The target is an N-acetylglucosaminyl deacetylase of the LmbE family, from Pseudomonadaceae.

Target sequence: MKFEDFGRSGAPLHAWKSSSRLASLPAVSCDELVPPHARAVVLAPHPDDEILGSGGILQLLARRKRSLMLISVTNGSASHPDSTHWTSERLGIIRPQESAEALRRLGLYMNGLQWIHGGFPDNRVGDQLVDLKRFLRTYLRPTDVIFTPWRDDGHADHEAVADAALAVGREIGAAVYEVPIWAWNWASPEDPRIPWARAHKIHLDRWTQARKRHAIQAFASQLTPDPVNGRAPPLNPATLERLQQAFEVVFL

Starting minibinder sequence: MTVTVKRVSLGRDYLLVQIEVREPDGRRHGFAALDEVPPGADRVTVEVPTHNGDRVRVTFELR

Structure prediction before any mutation:
Amino acid sequence: MKFEDFGRSGAPLHAWKSSSRLASLPAVSCDELVPPHARAVVLAPHPDDEILGSGGILQLLARRKRSLMLISVTNGSASHPDSTHWTSERLGIIRPQESAEALRRLGLYMNGLQWIHGGFPDNRVGDQLVDLKRFLRTYLRPTDVIFTPWRDDGHADHEAVADAALAVGREIGAAVYEVPIWAWNWASPEDPRIPWARAHKIHLDRWTQARKRHAIQAFASQLTPDPVNGRAPPLNPATLERLQQAFEVVFL
Amino acid sequence: MTVTVKRVSLGRDYLLVQIEVREPDGRRHGFAALDEVPPGADRVTVEVPTHNGDRVRVTFELR
């Protein structure tokens, strides 16, 4: 867990809740972001990112009958380095299944979701940026509204996906919005990298929040200690509290 | 165009189907679909939506 633990000390939830920066953010609705005839495209570097950052957004868009595409860039197979239980082969099978169960818990297992699998190598997405852009050009359209991880999210794969999405979106004229996901591990309200001027809240009703919480629990491999070596789970409980607020954040 | 079933995963009450579509020009596309499995079903057909708005129908015998 060295790279996840080193130098990280995101602000506790109560500091975020008391922050005037977060409290004063303007709200935006999914109807405003994704017009009725547009398709929403969510880019997930790893299984869980689509739920952690966009699990509320996905539910709201589905209720409004928007066309949805989920692009899973990797299968998340490198989340447990050196584990004899969670081998990369086992994780490559299990993590997409956990995403499927999470999507079912959100009510998204039906005919309205296009689900694309990229098969890019976990932790090495940036090594294939040219191939990633070509891959995105195959699926993205000028009329799409693309939700990508934030370009400064703090995970190399997230930043590579963001870079590719922003480049392709600019090329084709599609709207690209950025979602902080791993930033909730390390960020504080005062971090100068946070683009507060672009930040908006998407409010989630209690039912949407409850379904998101339930969907997060599908990621057993990411939530429980390694059963063999006892290492802490990849998903930090404190970060999960920050990700389960009554809204999701997007940078427009 | 060639369709290959890459993986079928059976959950408690659902089926996850992952396919690969290979175009004549060599491009490959991975798609997935999630659908309910009726209790006691011996056979399930899953429609897998593709990027072109087409649907690939895949039928599985369950045991």

All structures and binding effects here are model predictions, so experiments might tell a different story.

Round 1 makes p.Tyr14Trp + p.Leu16Ile + p.Ala32Leu + p.Arg55Tyr, and the calculation disfavors it. These substitutions mostly add hydrophobic bulk to the binder's strands. Neither the starting design nor the variant can be placed reliably on the target, so we have no contacts to explain the difference. The starting design remains our baseline, the best design so far.

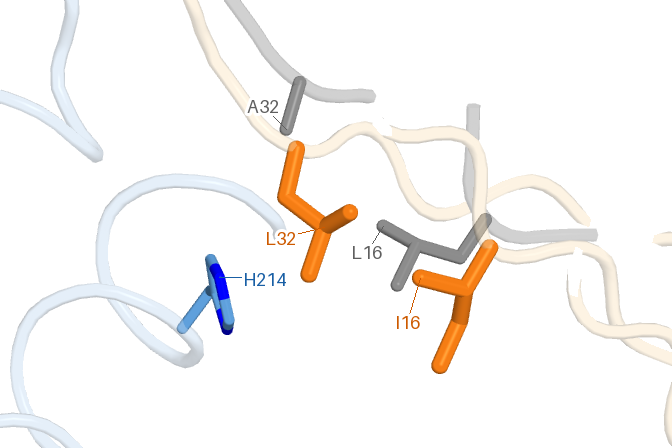
Binder substitutions p.Leu16Ile and p.Ala32Leu are overlaid near target His214, with old side chains in gray, new ones in orange and target residues in blue. These views use one predicted model apiece and draw its polar contacts as dashes; some don't hold up in repeat predictions, and the text doesn't count them.

Round 2 tries p.Thr50Asp alone, which is predicted to diminish binding. The binder's fourth strand trades a β-branched residue, well suited to sheets, for a charged one that suits them poorly. That may be the cost, but again neither design has a dependable placement.

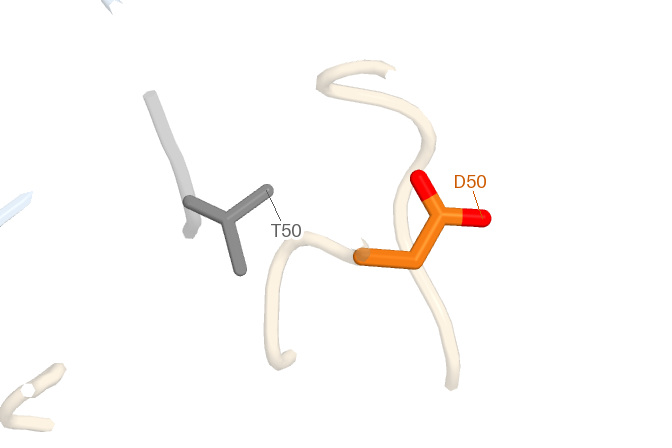
The overlay shows binder substitution p.Thr50Asp, with no target residue near enough to draw.

In round 3, p.Gly30Ala is strongly favored by the calculation and becomes the baseline. With one added methyl group, the binder now has a well-defined position. Its Ala30, on the third strand, rests against target His117, and their backbones form a hydrogen bond. Binder Ala32 pairs likewise with target Trp115, so we have one strand lying alongside another. Glycine is very flexible, and replacing it probably steadies the strand for this pairing.

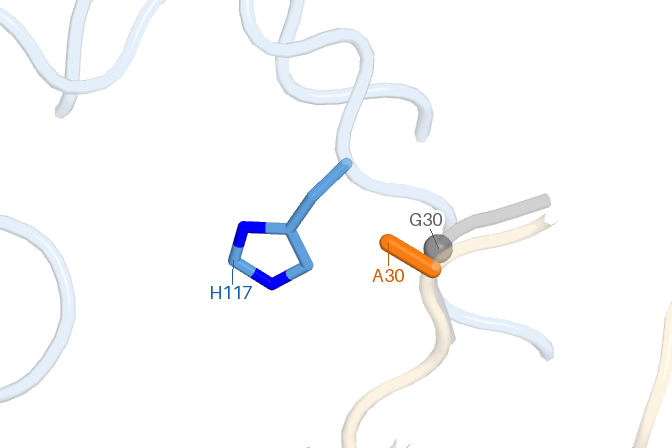
Binder substitution p.Gly30Ala is shown beside target His117.

Round 4 brings p.His29Arg + p.Ala32Ser, and predicted binding is sharply diminished. In the baseline, binder His29 lies against target Tyr139 and hydrogen-bonds to it, while binder Ala32 nestles against target Trp115 and His117. The variant has no reliable placement. A long, charged arginine may be a poor stand-in for the compact histidine ring, but this round cannot separate the two substitutions.

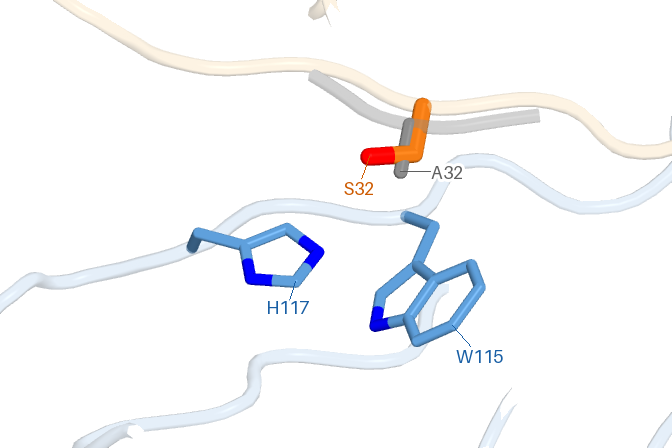
Binder substitution p.Ala32Ser is laid onto the baseline pose near target Trp115 and His117.

For round 5 we have p.Tyr14His + p.Leu16Asn + p.Leu34Phe + p.Glu47Gln, which the calculation strongly disfavors. Binder Tyr14 and Leu16, on the second strand, normally cover a target helix: the tyrosine at Glu101 and Arg104, the leucine at Gln97 and Ala100, with a reach to Trp115. Binder Leu34 meets target Arg104 and Trp115, while binder Glu47 has no lasting partner. The variant loses its defined position, perhaps because smaller, more polar residues at 14 and 16 cover the helix poorly.

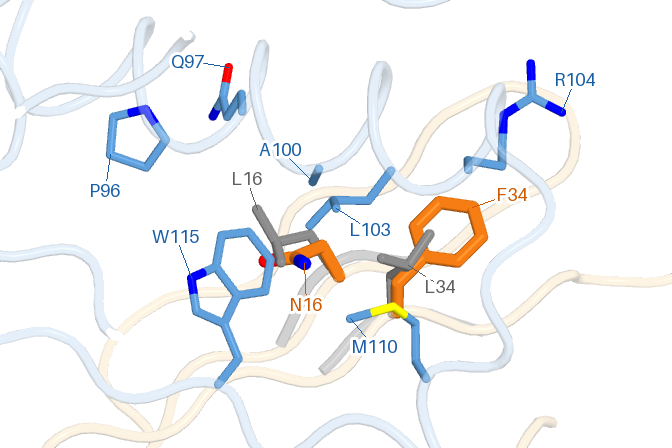
Binder substitutions p.Leu34Phe and p.Leu16Asn are laid onto the baseline pose near target Gln97, Ala100, Arg104 and Trp115.

Round 6, p.His29Ile + p.Ala33Leu + p.Pro49Met + p.Arg55Ala, is predicted to diminish binding greatly. Three of these binder positions contribute little contact in the baseline: Ala33 has no regular partner, Pro49 grazes target Leu113 and Gln114, and Arg55 brushes target Asn111. The binder can no longer be placed with confidence. Suspicion falls on position 29, since an isoleucine side chain cannot hydrogen-bond to target Tyr139, though the other substitutions could disturb the fold.

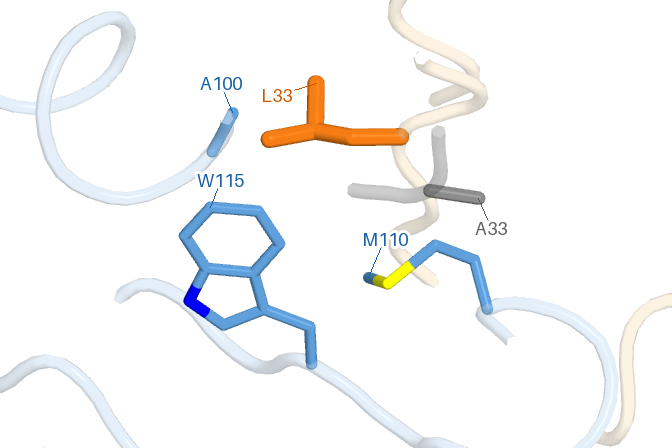
Binder substitution p.Ala33Leu is laid onto the baseline pose near target Ala100, Met110 and Trp115.

Round 7 combines p.Arg7Ile + p.Ser9Gln + p.Tyr14Glu + p.His29Val, and the calculation comes down heavily against it. All four binder positions touch the target in the baseline. On the first strand, Arg7 leans on target Ile93 and Ser9 hydrogen-bonds to target Gln97. The variant also gives up the rings at 14 and 29, and its glutamate would sit near target Glu101, where like charges could repel. No clear arrangement survives, and we cannot apportion the blame.

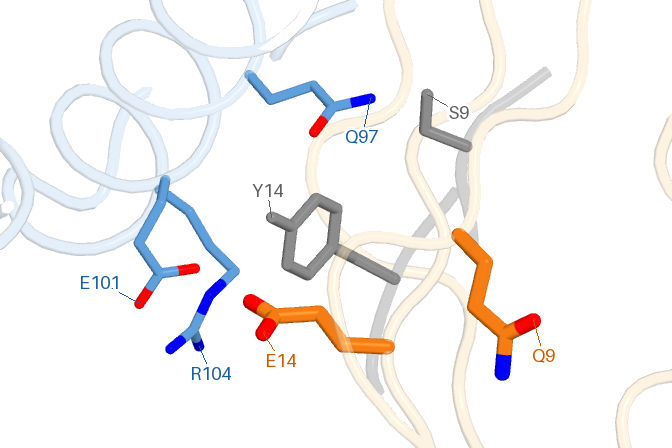
Binder substitutions p.Tyr14Glu and p.Ser9Gln are laid onto the baseline pose near target Gln97, Glu101 and Arg104.

Round 8 returns to p.Thr50Asp, now with Ala30 in place, and it is strongly disfavored by the calculation. This time we can see that the backbone of binder Thr50 hydrogen-bonds to target Gln114. With aspartate, the whole placement becomes uncertain. Because the bond comes from the backbone, threonine's likely job is to hold the strand in a suitable shape.

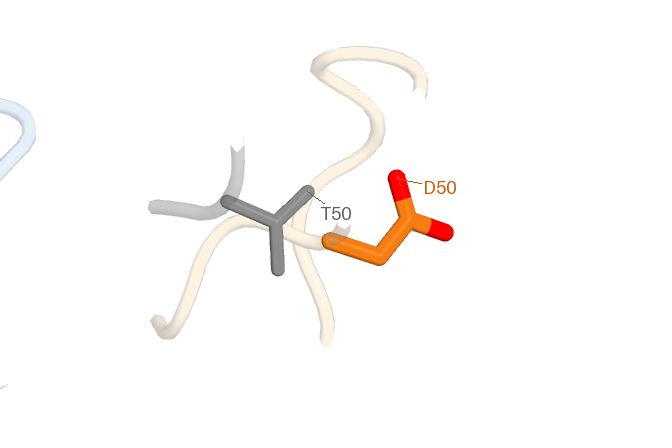
Binder substitution p.Thr50Asp is laid onto the baseline pose, with no target residue within drawing range.

In round 9, p.Glu47Asp leaves predicted binding essentially unchanged. This fourth-strand residue keeps its charge and becomes one carbon shorter. Neither version holds a persistent contact with the target, so there seems little to gain or lose. The baseline keeps Glu47.

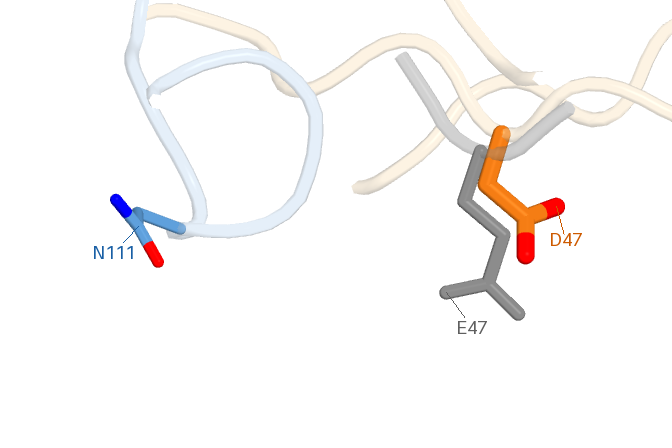
Binder substitution p.Glu47Asp is shown with target Asn111.

Round 10 tests p.Phe31His, which is predicted to diminish binding substantially. Binder Phe31 lies in the pairing strand against target Ile116, and histidine still touches that residue, so the contacts alone do not explain the drop. My inference is that the hydrocarbon side chain of isoleucine is better matched by a phenyl ring than by a smaller, polar imidazole.

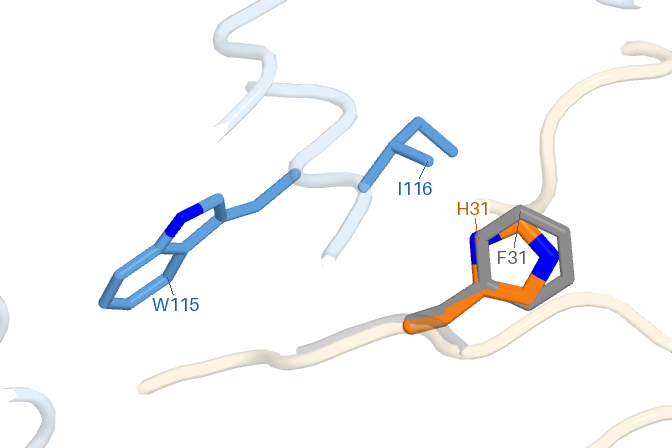
Binder substitution p.Phe31His is shown with target Trp115 and Ile116.

Round 11 pairs p.Leu10Arg + p.Ala32Ser, is predicted to boost binding, and gives us a new baseline. Binder Ser32 keeps alanine's backbone bond with target Trp115 and its fit against Trp115 and His117, and adds a hydrogen bond to His117. Elsewhere, binder Tyr14 gains a hydrogen bond to target Glu101. Binder position 10 has no stable contact before or after, so serine is the likelier contributor, although it is not isolated. This also points to p.His29Arg as the trouble in round 4.

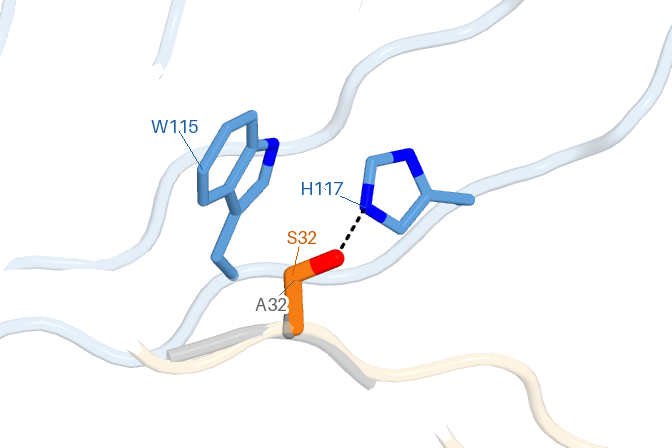
Binder substitution p.Ala32Ser is shown with target Trp115 and His117.

With round 12 comes p.His29Val + p.Phe31Glu, and the calculation strongly disfavors the pair. Valine removes the ring that bonds to target Tyr139, while glutamate brings a charge to the spot facing hydrophobic target Ile116. The model no longer settles on a complex. Either substitution could be responsible, and the second fits the dislike of polarity we inferred in round 10.

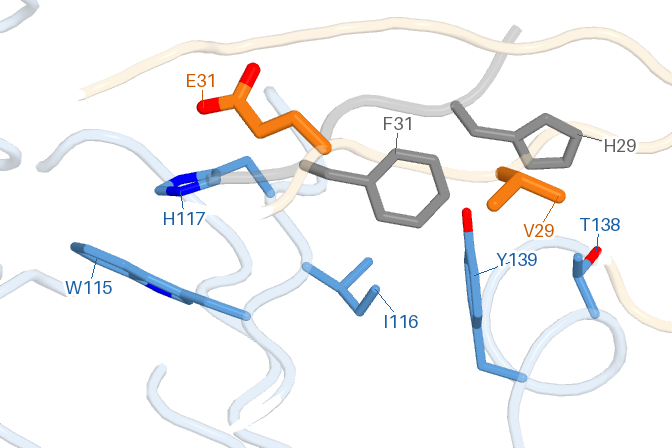
Binder substitutions p.Phe31Glu and p.His29Val are shown with target Trp115, Ile116, His117, Thr138 and Tyr139.

Round 13 makes p.Asp13Gln + p.Ser32Asp + p.Asp35Ser + p.Glu47Asp, which is expected to diminish binding severely. Binder Asp13, in a loop, forms a salt bridge with target Arg104 that neutral glutamine cannot reproduce. Aspartate at 32 would press a charge against target Trp115 and His117. Binder Asp35 only skims target Met110, and p.Glu47Asp made no real difference earlier. The first two substitutions are therefore the likelier reasons this variant lacks a trustworthy placement.

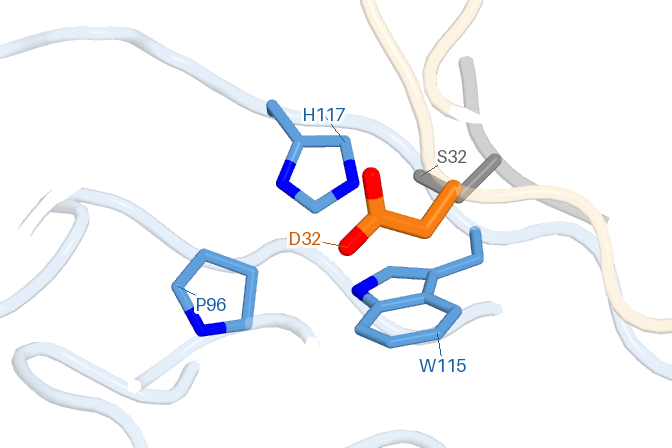
Binder substitution p.Ser32Asp is laid onto the baseline pose near target Pro96, Trp115 and His117.

In round 14, p.Ala33Ile + p.Thr50Asp is disfavored by the calculation. Binder Ile33 reaches target Met110, where alanine had no steady hold, and binder Asp35 now lies against that methionine too. However, binder position 50 loses its backbone bond to target Gln114, and neighboring His51 comes away from target Tyr139. Given its earlier showing alone, Asp50 probably outweighs whatever the isoleucine offers.

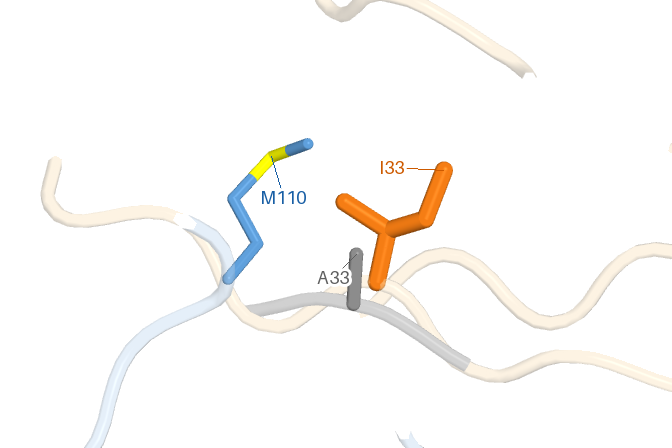
Binder substitution p.Ala33Ile is shown beside target Met110.

Round 15 introduces p.Ala30Arg + p.Leu34Tyr + p.Asn52Asp + p.Arg57Glu, which the calculation favors, and all four carry forward. Binder Arg30 keeps the backbone pairing with target His117, lies against that residue, and hydrogen-bonds to the backbone of target Gly118. Binder Tyr34 spreads across target Ala100, Leu103, Arg104, Met110 and Trp115 and bonds to the backbone of Leu108. It gives up leucine's contact with target Tyr109 and backbone bond with Met110.

Binder Asp52 just grazes target Gln114, and position 57 stays out of regular contact. Meanwhile, the backbone of binder His51 gains a bond to Gln114, and binder Glu36 leaves target Tyr109. Both 30 and 34 look promising, but this round alone cannot credit either.

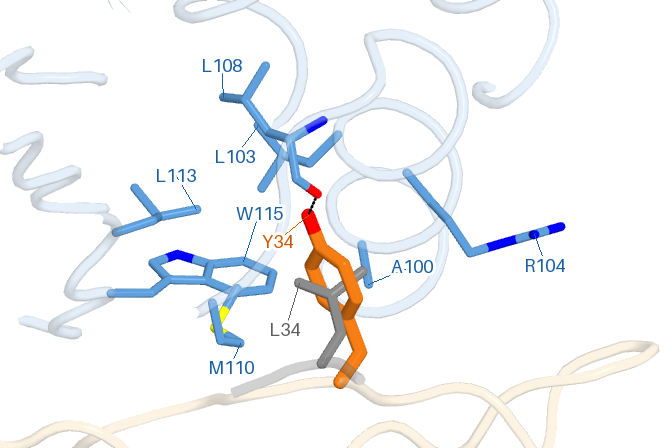
Binder substitution p.Leu34Tyr is shown among target Ala100, Leu103, Arg104, Leu108, Met110 and Trp115.

Round 16 tries p.Asp13Leu + p.Tyr14Glu + p.His29Phe + p.Phe31Leu, and predicted binding falls steeply. The substitutions remove the side chains that bond to target Arg104, Glu101 and Tyr139, and shrink the one covering target Ile116. Phenylalanine preserves a ring at binder position 29, but not its hydrogen-bonding nitrogens. The placement becomes unreliable, with too much changed to single out a cause.

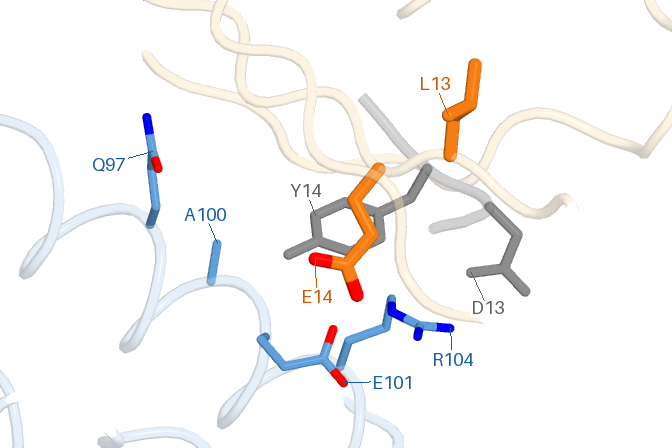
Binder substitutions p.Tyr14Glu and p.Asp13Leu are laid onto the baseline pose near target Gln97, Ala100, Glu101 and Arg104.

Round 17 makes the reversal p.Arg30Ala, and the calculation is largely indifferent. The bond to target Gly118 disappears, but alanine still pairs with target His117 and rests against it. So the backbone pairing seems to be what matters here, and arginine's extra bond adds little. The baseline retains Arg30.

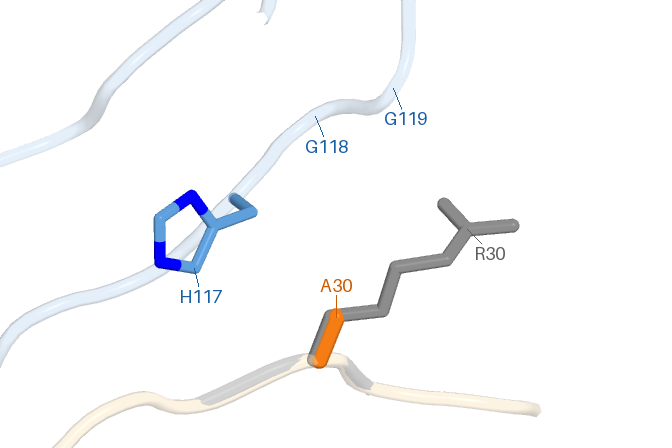
Binder substitution p.Arg30Ala is shown with target His117, Gly118 and Gly119.

Round 18 makes the reversal p.Tyr34Leu, which is predicted to diminish binding. Leucine still touches target Ala100 and Leu103 and recovers the Tyr109 contact and Met110 backbone bond, but loses Arg104, Trp115 and the bond to Leu108. Binder Leu16 and Glu36 pick up target Trp115 and Tyr109, respectively. However, binder Pro49 leaves target Met110, and binder Thr50 and His51 lose their bonds to target Gln114. This isolates a benefit of Tyr34, whose broad ring and hydroxyl probably seat the binder better.

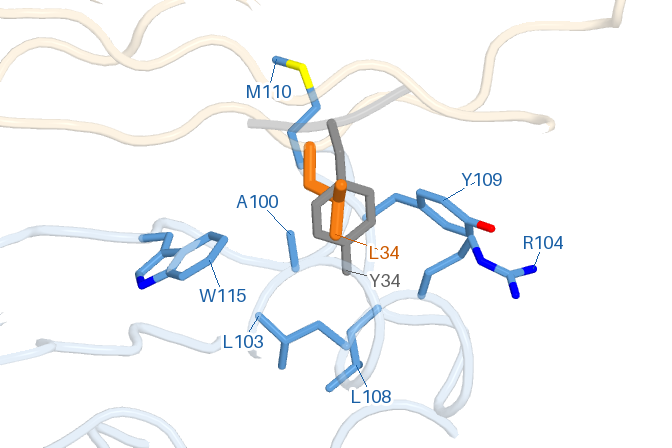
Binder substitution p.Tyr34Leu is shown among target Ala100, Leu103, Arg104, Leu108, Tyr109, Met110 and Trp115.

The best design overall comes from round 15. It carries p.Leu10Arg + p.Gly30Arg + p.Ala32Ser + p.Leu34Tyr + p.Asn52Asp + p.Arg57Glu, has a confidently modelled interface, and is strongly favored over the start by the calculation.

Final minibinder sequence: MTVTVKRVSRGRDYLLVQIEVREPDGRRHRFSAYDEVPPGADRVTVEVPTHDGDRVEVTFELR

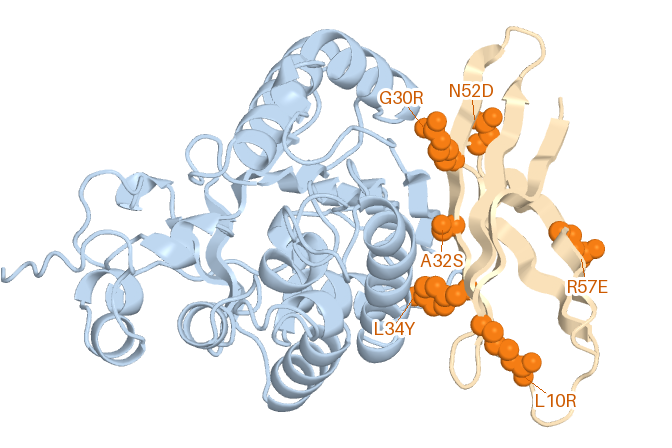
The final complex is shown with the target in pale blue, the binder in pale orange and the side chains that differ from the start as orange spheres.

So what does this target want? The predictions favor a binder strand that pairs with target Trp115 through His117. Along it, they favor alanine or arginine over glycine at 30, a hydrophobic ring at 31 against target Ile116, and tyrosine at 34 between the target's helix and loop. Position 32 appears to suit a small residue, probably best a serine that can bond to target His117.

Around that strand, the favored designs keep binder Thr50, whose backbone bonds to target Gln114, and His29 against target Tyr139. They meet the target helix with binder Arg7 at Ile93, Ser9 at Gln97, acidic Asp13 at Arg104, aromatic Tyr14 at Glu101 and Arg104, and hydrophobic Leu16 at Gln97 and Ala100. Apart from Thr50, these were changed only in combinations, so their individual importance is less certain.

The predictions argue most directly against glycine at 30, a polar residue at 31, a return to leucine at 34 and aspartate at 50. They also counsel keeping His29, since every variant that replaces it is strongly disfavored.